# Reading a Helical Binder Against a PIN-Family Toxin, Step by Step

## The starting design and its target surface

The target is a putative toxin component of a toxin-antitoxin system, PIN family, from unclassified Anaerolineae. Proteins of this family are typically nucleases that cut RNA.

Target sequence: MGRTNLPTRRSKPKYRQSGGKNNMLIVLDTNVLISGLLNPNGVPGQIVKQVLARVIRLAVDRRILGEYHAVTERPHLKINPLDRQTTLAAIDASSLRTDSQPLDLSPKDVIDPKDLPFAEVAVASHAQFLVTGNRKHFGFMQRFNIPVLSPAEFIEKIQDDKIEG

The binder is a 77-residue minibinder built from helices.

Starting binder sequence: DKERFLRQLREIKRVLKALAAPPVPGVQFALLGLYILVDRVEDEVEQGEVSTEEVERVLAIFRKLLDKIIEEIKRSQ

Modelled complex:
């Protein structure tokens, strides 16, 4: 059992059952992050809120983080700058940093080379899901036993699991 | 010192909670994001994993971000 001698505690909570300790691990496509920041009350926005609430943990590497920063910075996207800045800082601080390897794929498997970091990190981190609006781009992920879900499918799946608890 | 920093971090968290009700358009993620950052630094201070200088620098950043959130809330009303 872990250490429990925190000096300023108010009461003795259930450390092992805190939401931050039971989070699931996913890889999140940049377009889902963008959609969430643009429409906080939509399905992608619900996912981003759960990442910030530490219900969901992201697996990332330098390439994915770099893309998150570069794409959300584009001026023609009407993303609120304060929401962008704080969300990216929180993702940088809370995400699982992953070292990955190239996947054994044929050129026919890869529709867009920019998808490769997400697939590679999902496999290397043993992510429970890869969440994307472009599921057709990730058909090859079947061979690596990583489920690929749309934002709607993912939200439905995690809400069903929590309702049964 | 450690106790002073923890008090200040906890005060920022209390303010963020108060600002989160009712929801204000345009700052929903900023409130959540800053809360997560403050909570993580609080953990690091509790465990003695950060220097006094770094915590003071980070607290200044958190206060600036909080001020920007309050300004944005005022602009939306």
């Amino acid at each position: 059992m872990g250490r429990t001698n925190l000096p300023t505690r108010r009461s003795k909570p259930k450390y092992r059952q805190s939401g931050g300790k039971n989070n699931m691990l996913i890889v999140l496509d940049t377009n889902v992050l963008i959609s969430g920041l643009l429409n906080p009350n939509g399905v992608p926005g619900q996912i981003v809120k759960q990442v910030l609430a530490r219900v969901i943990r992201l697996a990332v590497d330098r390439r994915i983080l770099g893309e998150y920063h570069a794409v959300t910075e584009r001026p023609h996207l009407k993303i609120n700058p304060l929401d962008r800045q704080t969300t990216l800082a929180a993702i940088d601080a809370s995400s699982l940093r992953t070292d990955s390897q190239p996947l054994d794929l044929s050129p026919k498997d890869v529709i867009d080379p920019k998808d490769l970091p997400f697939a590679e990190v999902a496999v290397a981190s043993h992510a429970q899901f890869l969440v994307t609006g472009n599921r057709k781009h990730f058909g090859f992920m079947q061979r690596f036993n990583i489920p690929v879900l749309s934002p709607a499918e993912f939200i439905e799946k995690i809400q069903d699991d929590k309702i049964e608890g | 010192d450690k106790e002073r920093f923890l008090r200040q971090l906890r005060e920022i968290k209390r303010v963020l909670k108060a600002l989160a009700a009712p929801p204000v358009p345009g700052v929903q993620f900023a409130l959540l994001g800053l809360y997560i950052l403050v909570d993580r630094v609080e953990d690091e201070v509790e465990q003695g994993e950060v220097s006094t200088e770094e915590v003071e620098r980070v607290l200044a950043i958190f206060r600036k971000l909080l001020d920007k959130i309050i300004e944005e809330i005022k602009r939306s009303q």

Every structure and every binding effect described here is computed, and nothing has been measured in a laboratory.

The surface of interest on the target mixes two characters. Greasy residues such as L37, V48, L52, L82 and A90 lie among positively charged ones such as K49 and R54. On the binder, the residues discussed lie in helix 2, in the loop just before it, and in helix 3. The model does not settle on a trustworthy placement for the starting design, so its individual contacts cannot be read with any confidence.

Each step below makes one or two replacements in the parent, meaning the best design so far. Try to answer each question before reading on.

## The middle of helix 2

Step 1 is A30L. Binder residue A30 sits near the start of helix 2, and with no reliable placement of the parent, its target contacts are unknown. The replacement trades a very small side chain for a larger, greasy one. Can the A30L variant out-bind the parent?

Prediction: No, it ties; the two are expected to bind about equally. The starting design remains the parent. L30 has no dependable contacts either, so the structures offer no explanation.

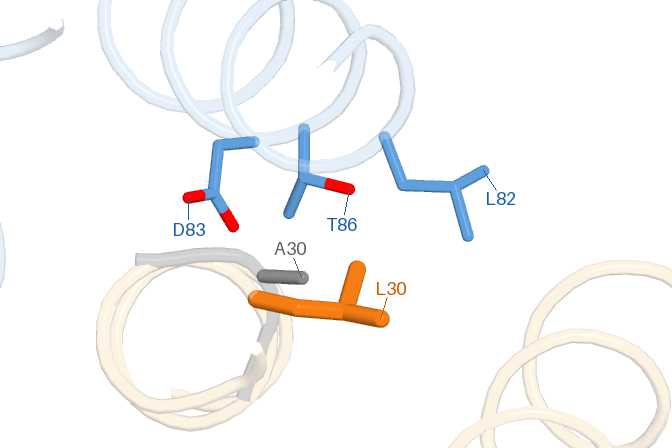
Close-up of A30L, with the old side chain in gray, the new one in orange and target residues L82, D83 and T86 in blue. Dashes in these pictures mark polar contacts in a single prediction; the discussion ignores those that don't recur across predictions.

Step 2 joins two replacements, F29D and G33Q, both in helix 2. The first swaps a large aromatic ring for a negative charge; the second puts a longer polar side chain where glycine had none. What F29 and G33 touch in the parent is again uncertain. Is predicted binding diminished in this variant?

Prediction: Yes, it is diminished, and the parent stays as it was. No trustworthy placement appears for D29 or Q33. Losing the greasy ring of F29 is a plausible cause, but this is an inference, and the pair does not show which replacement matters.

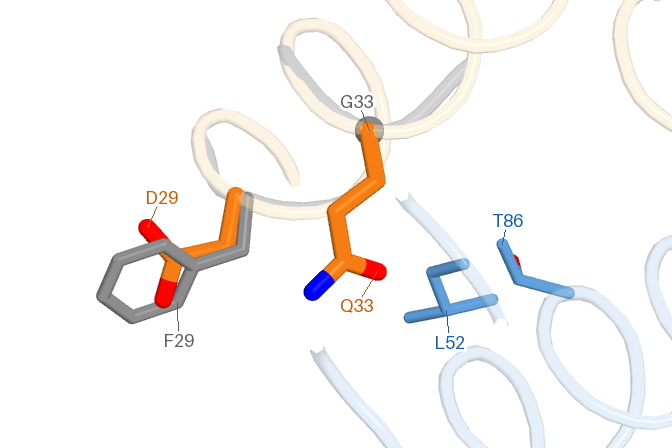
Close-up of F29D and G33Q, with the old binder laid onto the new pose and target residues L52 and T86 drawn.

Step 3 also makes two replacements, A30E and I36H. A30 gains a negative charge, and I36, further along helix 2, exchanges a greasy side chain for a polar aromatic one. Neither residue has readable contacts in the parent. A colleague thinks this variant binds the target more poorly than the parent. Is that so?

Prediction: Yes, your colleague's view holds; binding is expected to be worse. The parent is kept. The new contacts are also unreadable. Both replacements add polarity to nonpolar positions, which may be unfavorable, but their effects cannot be separated.

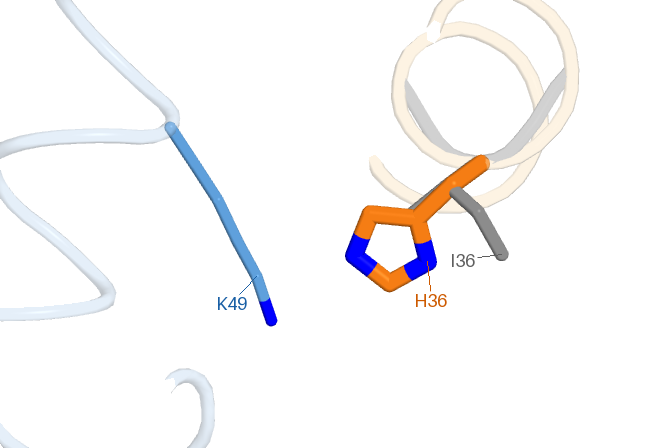
Close-up of I36H, with the old binder laid onto the new pose and target residue K49 drawn.

## The loop before helix 2

Step 4 is V27N. V27 lies in the loop that leads into helix 2, and its contacts in the parent are unknown. The replacement puts a polar side chain where a greasy one was. Would the binder bind better or worse after V27N?

Prediction: Better, and by a large margin. This variant becomes the new parent. Yet N27 makes no lasting contact with the target, so direct contact does not explain the gain. One inference is that a polar side chain is more at ease in this loop than valine.

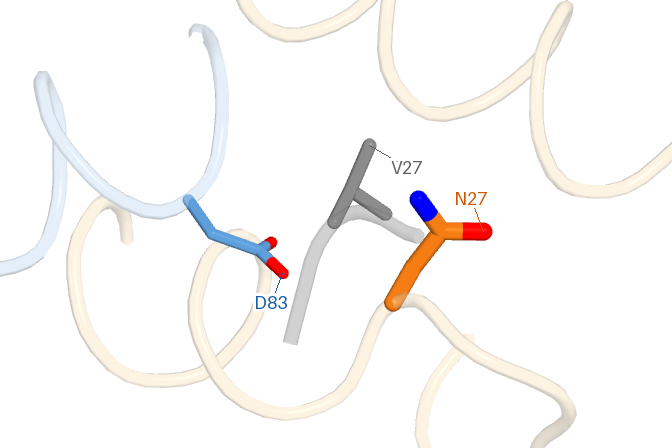
Close-up of V27N, with target residue D83 drawn.

## Helix 3 beside L82

Step 5 is L65F. In the parent, L65 on helix 3 only grazes target residues L82 and Q85. Phenylalanine is also greasy, but larger and aromatic. If the goal is tighter binding, is the L65F variant worth synthesizing?

Prediction: No, it probably binds much worse. The parent is unchanged. The model no longer gives a reliable placement, so no new contacts can be named. Perhaps the larger ring is poorly accommodated here, though the light contacts of L65 do not account for so large a loss.

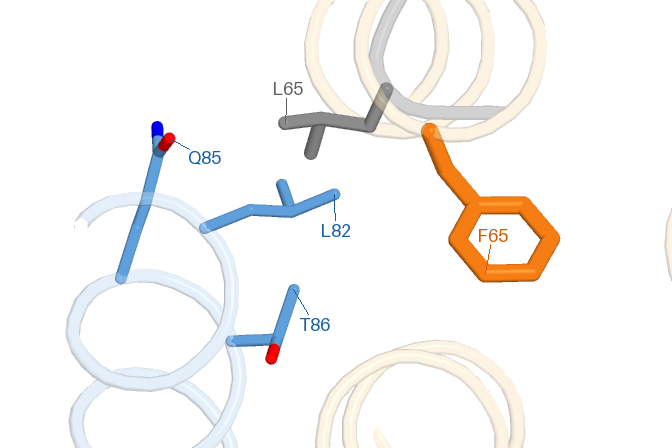
Close-up of L65F, with target residues L82, Q85 and T86 drawn.

## Helix 2 near R54 and K49

Step 6 is D39Y. In the parent, D39 on helix 2 forms a salt bridge with target residue R54, pairing opposite charges. Tyrosine is larger, aromatic and uncharged. True or false: the D39Y variant would outperform the parent in binding the target?

Prediction: False, it would underperform. The parent carries on. Y39 still lies against R54, but the salt bridge is gone. The whole placement also shifts: binder residue I36 leaves A90 for A53, and Q28 no longer rests against K49. Loss of the negative charge facing R54 is the likely reason, by inference.

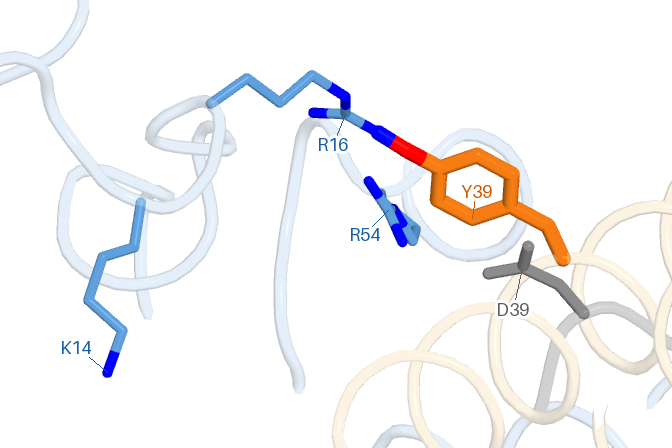
Close-up of D39Y, with target residues K14, R16 and R54 drawn.

Step 7 is Q28F. Q28, at the start of helix 2, both hydrogen-bonds to target residue K49 and lies against it in the parent. Phenylalanine offers a larger surface but no hydrogen-bonding group in its side chain. Can the Q28F variant out-bind the parent?

Prediction: No, it falls short, and the parent is retained. F28 keeps its contact with K49 but loses the hydrogen bond. It seems that a greasy ring does not make up for a polar partner beside this charged lysine.

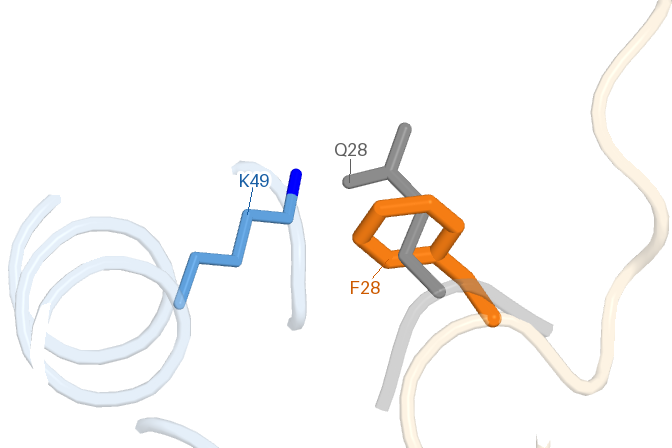
Close-up of Q28F, with target residue K49 drawn.

## Where helices 2 and 3 meet the target

Step 8 pairs F29H on helix 2 with I69V on helix 3. In the parent, F29 is deeply engaged, touching target residues G36, L37, P40, G45, V48, K49, L52 and D83. I69 rests against L82. Histidine is aromatic but more polar than phenylalanine, and valine is slightly smaller than isoleucine. Is predicted binding diminished in this variant?

Prediction: Yes, strongly diminished. The parent does not change. Neither new residue has a placement that can be trusted. A polar ring may suit the largely greasy surroundings of F29 poorly, but I69V changed too, so the loss cannot be assigned to either replacement.

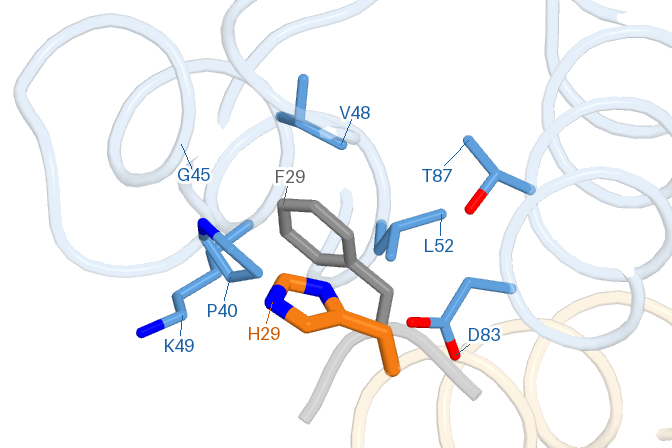
Close-up of F29H, with target residues P40, G45, V48, K49, L52, D83 and T87 drawn.

Step 9 is E72L. E72 on helix 3 hydrogen-bonds to target residue N80 and also lies against L82 in the parent. Leucine keeps a greasy surface but gives up the charge. A colleague expects the E72L variant to bind more poorly than the parent. Would you agree?

Prediction: Yes, agree; binding is expected to be far weaker, and the parent stands. The model loses its dependable placement. Leucine's side chain cannot hydrogen-bond to N80, which is a likely contributor to the loss.

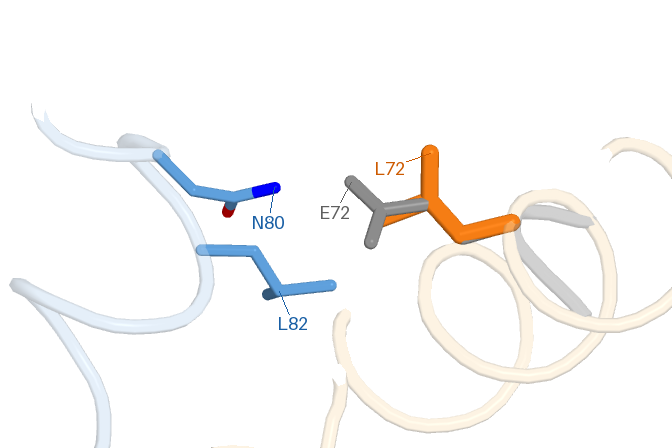
Close-up of E72L, with the variant laid onto the earlier design's pose and target residues N80 and L82 drawn.

## Along helix 2, from A30 to D39

Step 10 combines L34Q and D39F. In the parent, L34 has only a slight contact with target residue T86, while D39 holds its salt bridge with R54. One replacement turns a greasy residue polar; the other turns a charged residue into a greasy aromatic one. Would the binder bind better or worse?

Prediction: Worse, by a wide margin. The parent remains in place. No reliable contacts can be read for Q34 or F39. Removing the charge opposite R54 is a plausible factor, in keeping with the loss predicted for D39Y alone, but the share due to L34Q is unknown.

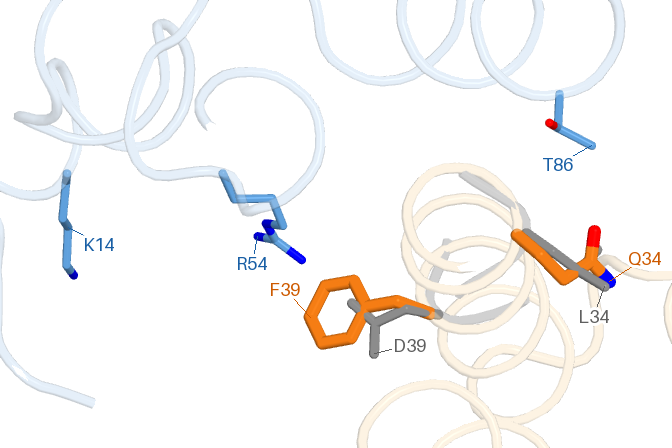
Close-up of D39F and L34Q, with target residues K14, R54 and T86 drawn.

Step 11 is A30T. In the current parent, A30 sits snugly against target residue L82. Threonine is somewhat larger and carries a polar hydroxyl group. Is the A30T variant worth synthesizing if the goal is tighter binding?

Prediction: No, it probably binds much worse. The parent is not replaced. Confidence in the placement disappears. Threonine's polar group may be unwelcome against greasy L82, an inference that does not conflict with the tie for A30L, which was in any case judged in a parent without a trusted placement.

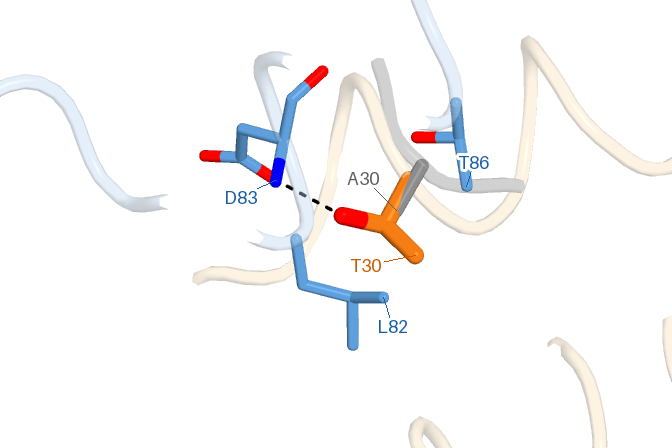
Close-up of A30T, with target residues L82, D83 and T86 drawn.

Step 12 is I36L. I36 rests against target residues L52, R54 and A90 in the parent. Leucine is equally greasy and about the same size, but branches differently. True or false: the I36L variant would outperform the parent in binding the target?

Prediction: True, it would outperform it by a large margin, and it becomes the new parent. L36 keeps all three contacts and adds S94. Elsewhere, Q28 gains a hydrogen bond to target residue N41. Leucine's shape may simply suit this spot better, though these modest additions only partly explain so large a gain.

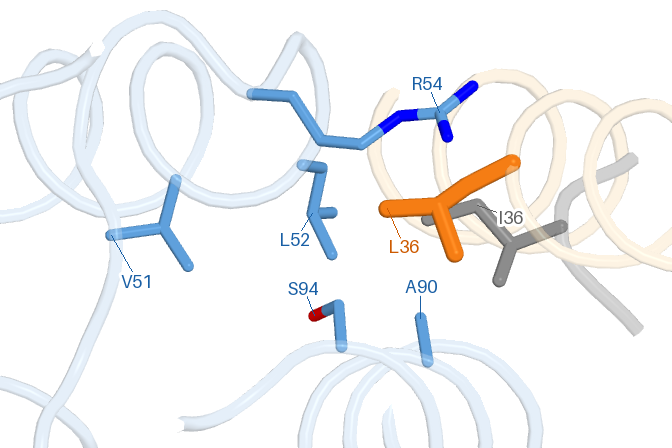
Close-up of I36L, with target residues V51, L52, R54, A90 and S94 drawn.

Step 13 is L32Y. In the parent, L32 nestles against target residues K49 and L52. Tyrosine is larger and aromatic, with a polar hydroxyl. Can the L32Y variant out-bind the parent?

Prediction: No, it falls far short, and the parent is kept. Y32 touches the same two residues, while D39 loses its close packing with R54. Tyrosine's extra bulk may be the problem, but the contacts themselves explain little of the drop.

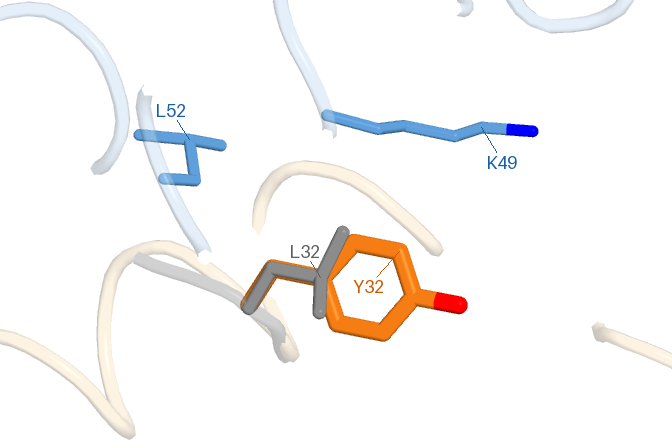
Close-up of L32Y, with target residues K49 and L52 drawn.

## The two ends of helix 2

Step 14 makes two replacements toward the end of helix 2, R40I and D43E. In the parent, R40 lies against target residue A93, and D43 has only a passing contact with K14. Isoleucine replaces a positive charge with a greasy side chain; glutamate keeps the negative charge of aspartate on a longer side chain. Is predicted binding diminished in this variant?

Prediction: No, it is enhanced, and this variant becomes the new parent. I40 touches both A93 and S94, and E43 forms a salt bridge with R54. Some contact is given up: Q28 no longer lies against K49, nor D39 closely against R54. The added charge pairing and greasy contact may both help, but the pair does not show how much either contributes.

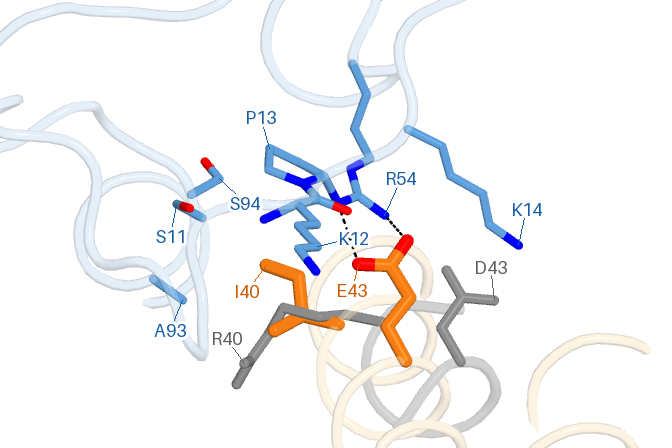
Close-up of R40I and D43E, with target residues S11, K12, P13, K14, R54, A93 and S94 drawn.

Step 15 is F29L. F29 still touches the same eight target residues listed in step 8. Leucine is greasy too, but smaller and without a ring. A colleague thinks the F29L variant binds more poorly than the parent. Is that likely?

Prediction: No, binding is expected to be comparable, so the parent is not replaced. L29 keeps L37, P40, V48, L52 and D83 but loses G36, G45 and K49, while Q28 settles against K49 again. Leucine's greasy character is probably enough to hold much of this pocket.

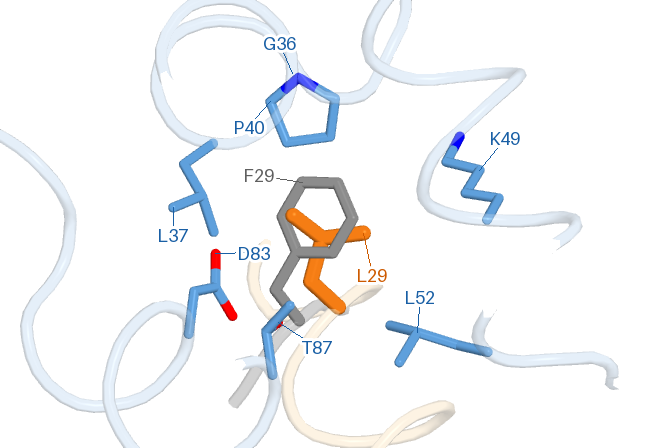
Close-up of F29L, with target residues G36, L37, P40, K49, L52, D83 and T87 drawn.

## The final interface

The best design overall is the parent from step 14. It carries V27N, I36L, R40I and D43E, and is predicted to bind far better than the starting design.

Final binder sequence: DKERFLRQLREIKRVLKALAAPPVPGNQFALLGLYLLVDIVEEEVEQGEVSTEEVERVLAIFRKLLDKIIEEIKRSQ

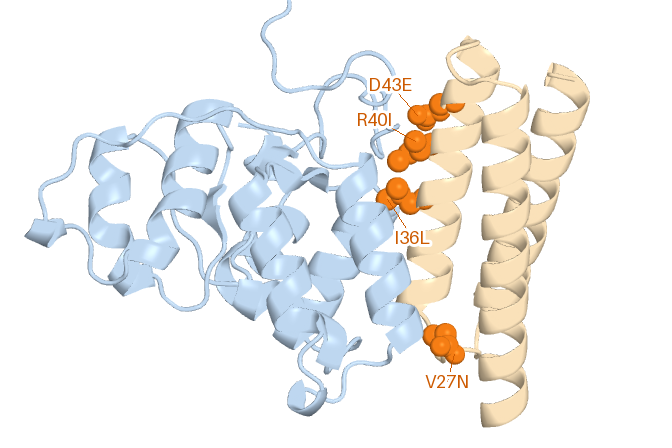
The whole final complex, with the target in pale blue, the binder in pale orange and the side chains that differ from the start shown as orange spheres.

## What this target wants from a binder

The predictions favor a helix with a greasy face and charged or polar residues at chosen points. F29 fills the pocket around L37, P40, V48 and L52. Leucine ties with it there, while variants carrying aspartate or histidine fare worse, though each had a second replacement. L32 covers K49 and L52, where tyrosine is strongly disfavored. At position 36, leucine is favored over isoleucine, lying against L52, R54, A90 and S94. L37 meets A89 and A90, and I40 meets A93 and S94.

Position 30 favors a small residue: A30 rests against L82, and its backbone hydrogen-bonds to D83. Threonine is predicted to be costly there; leucine tied only in the starting design.

Charge matters around R54, where D39 and E43 both form salt bridges. Tyrosine at 39 weakens predicted binding, and phenylalanine at 39 appears in a losing pair. Q28 is best kept polar, since it hydrogen-bonds to N41 and K49.

On helix 3, K68, I69 and E72 gather around L82, and E72 also hydrogen-bonds to N80. The predictions advise against leucine at 72 and phenylalanine at 65. Finally, the asparagine at 27 is a reminder that a replacement can carry a large predicted benefit without touching the target at all.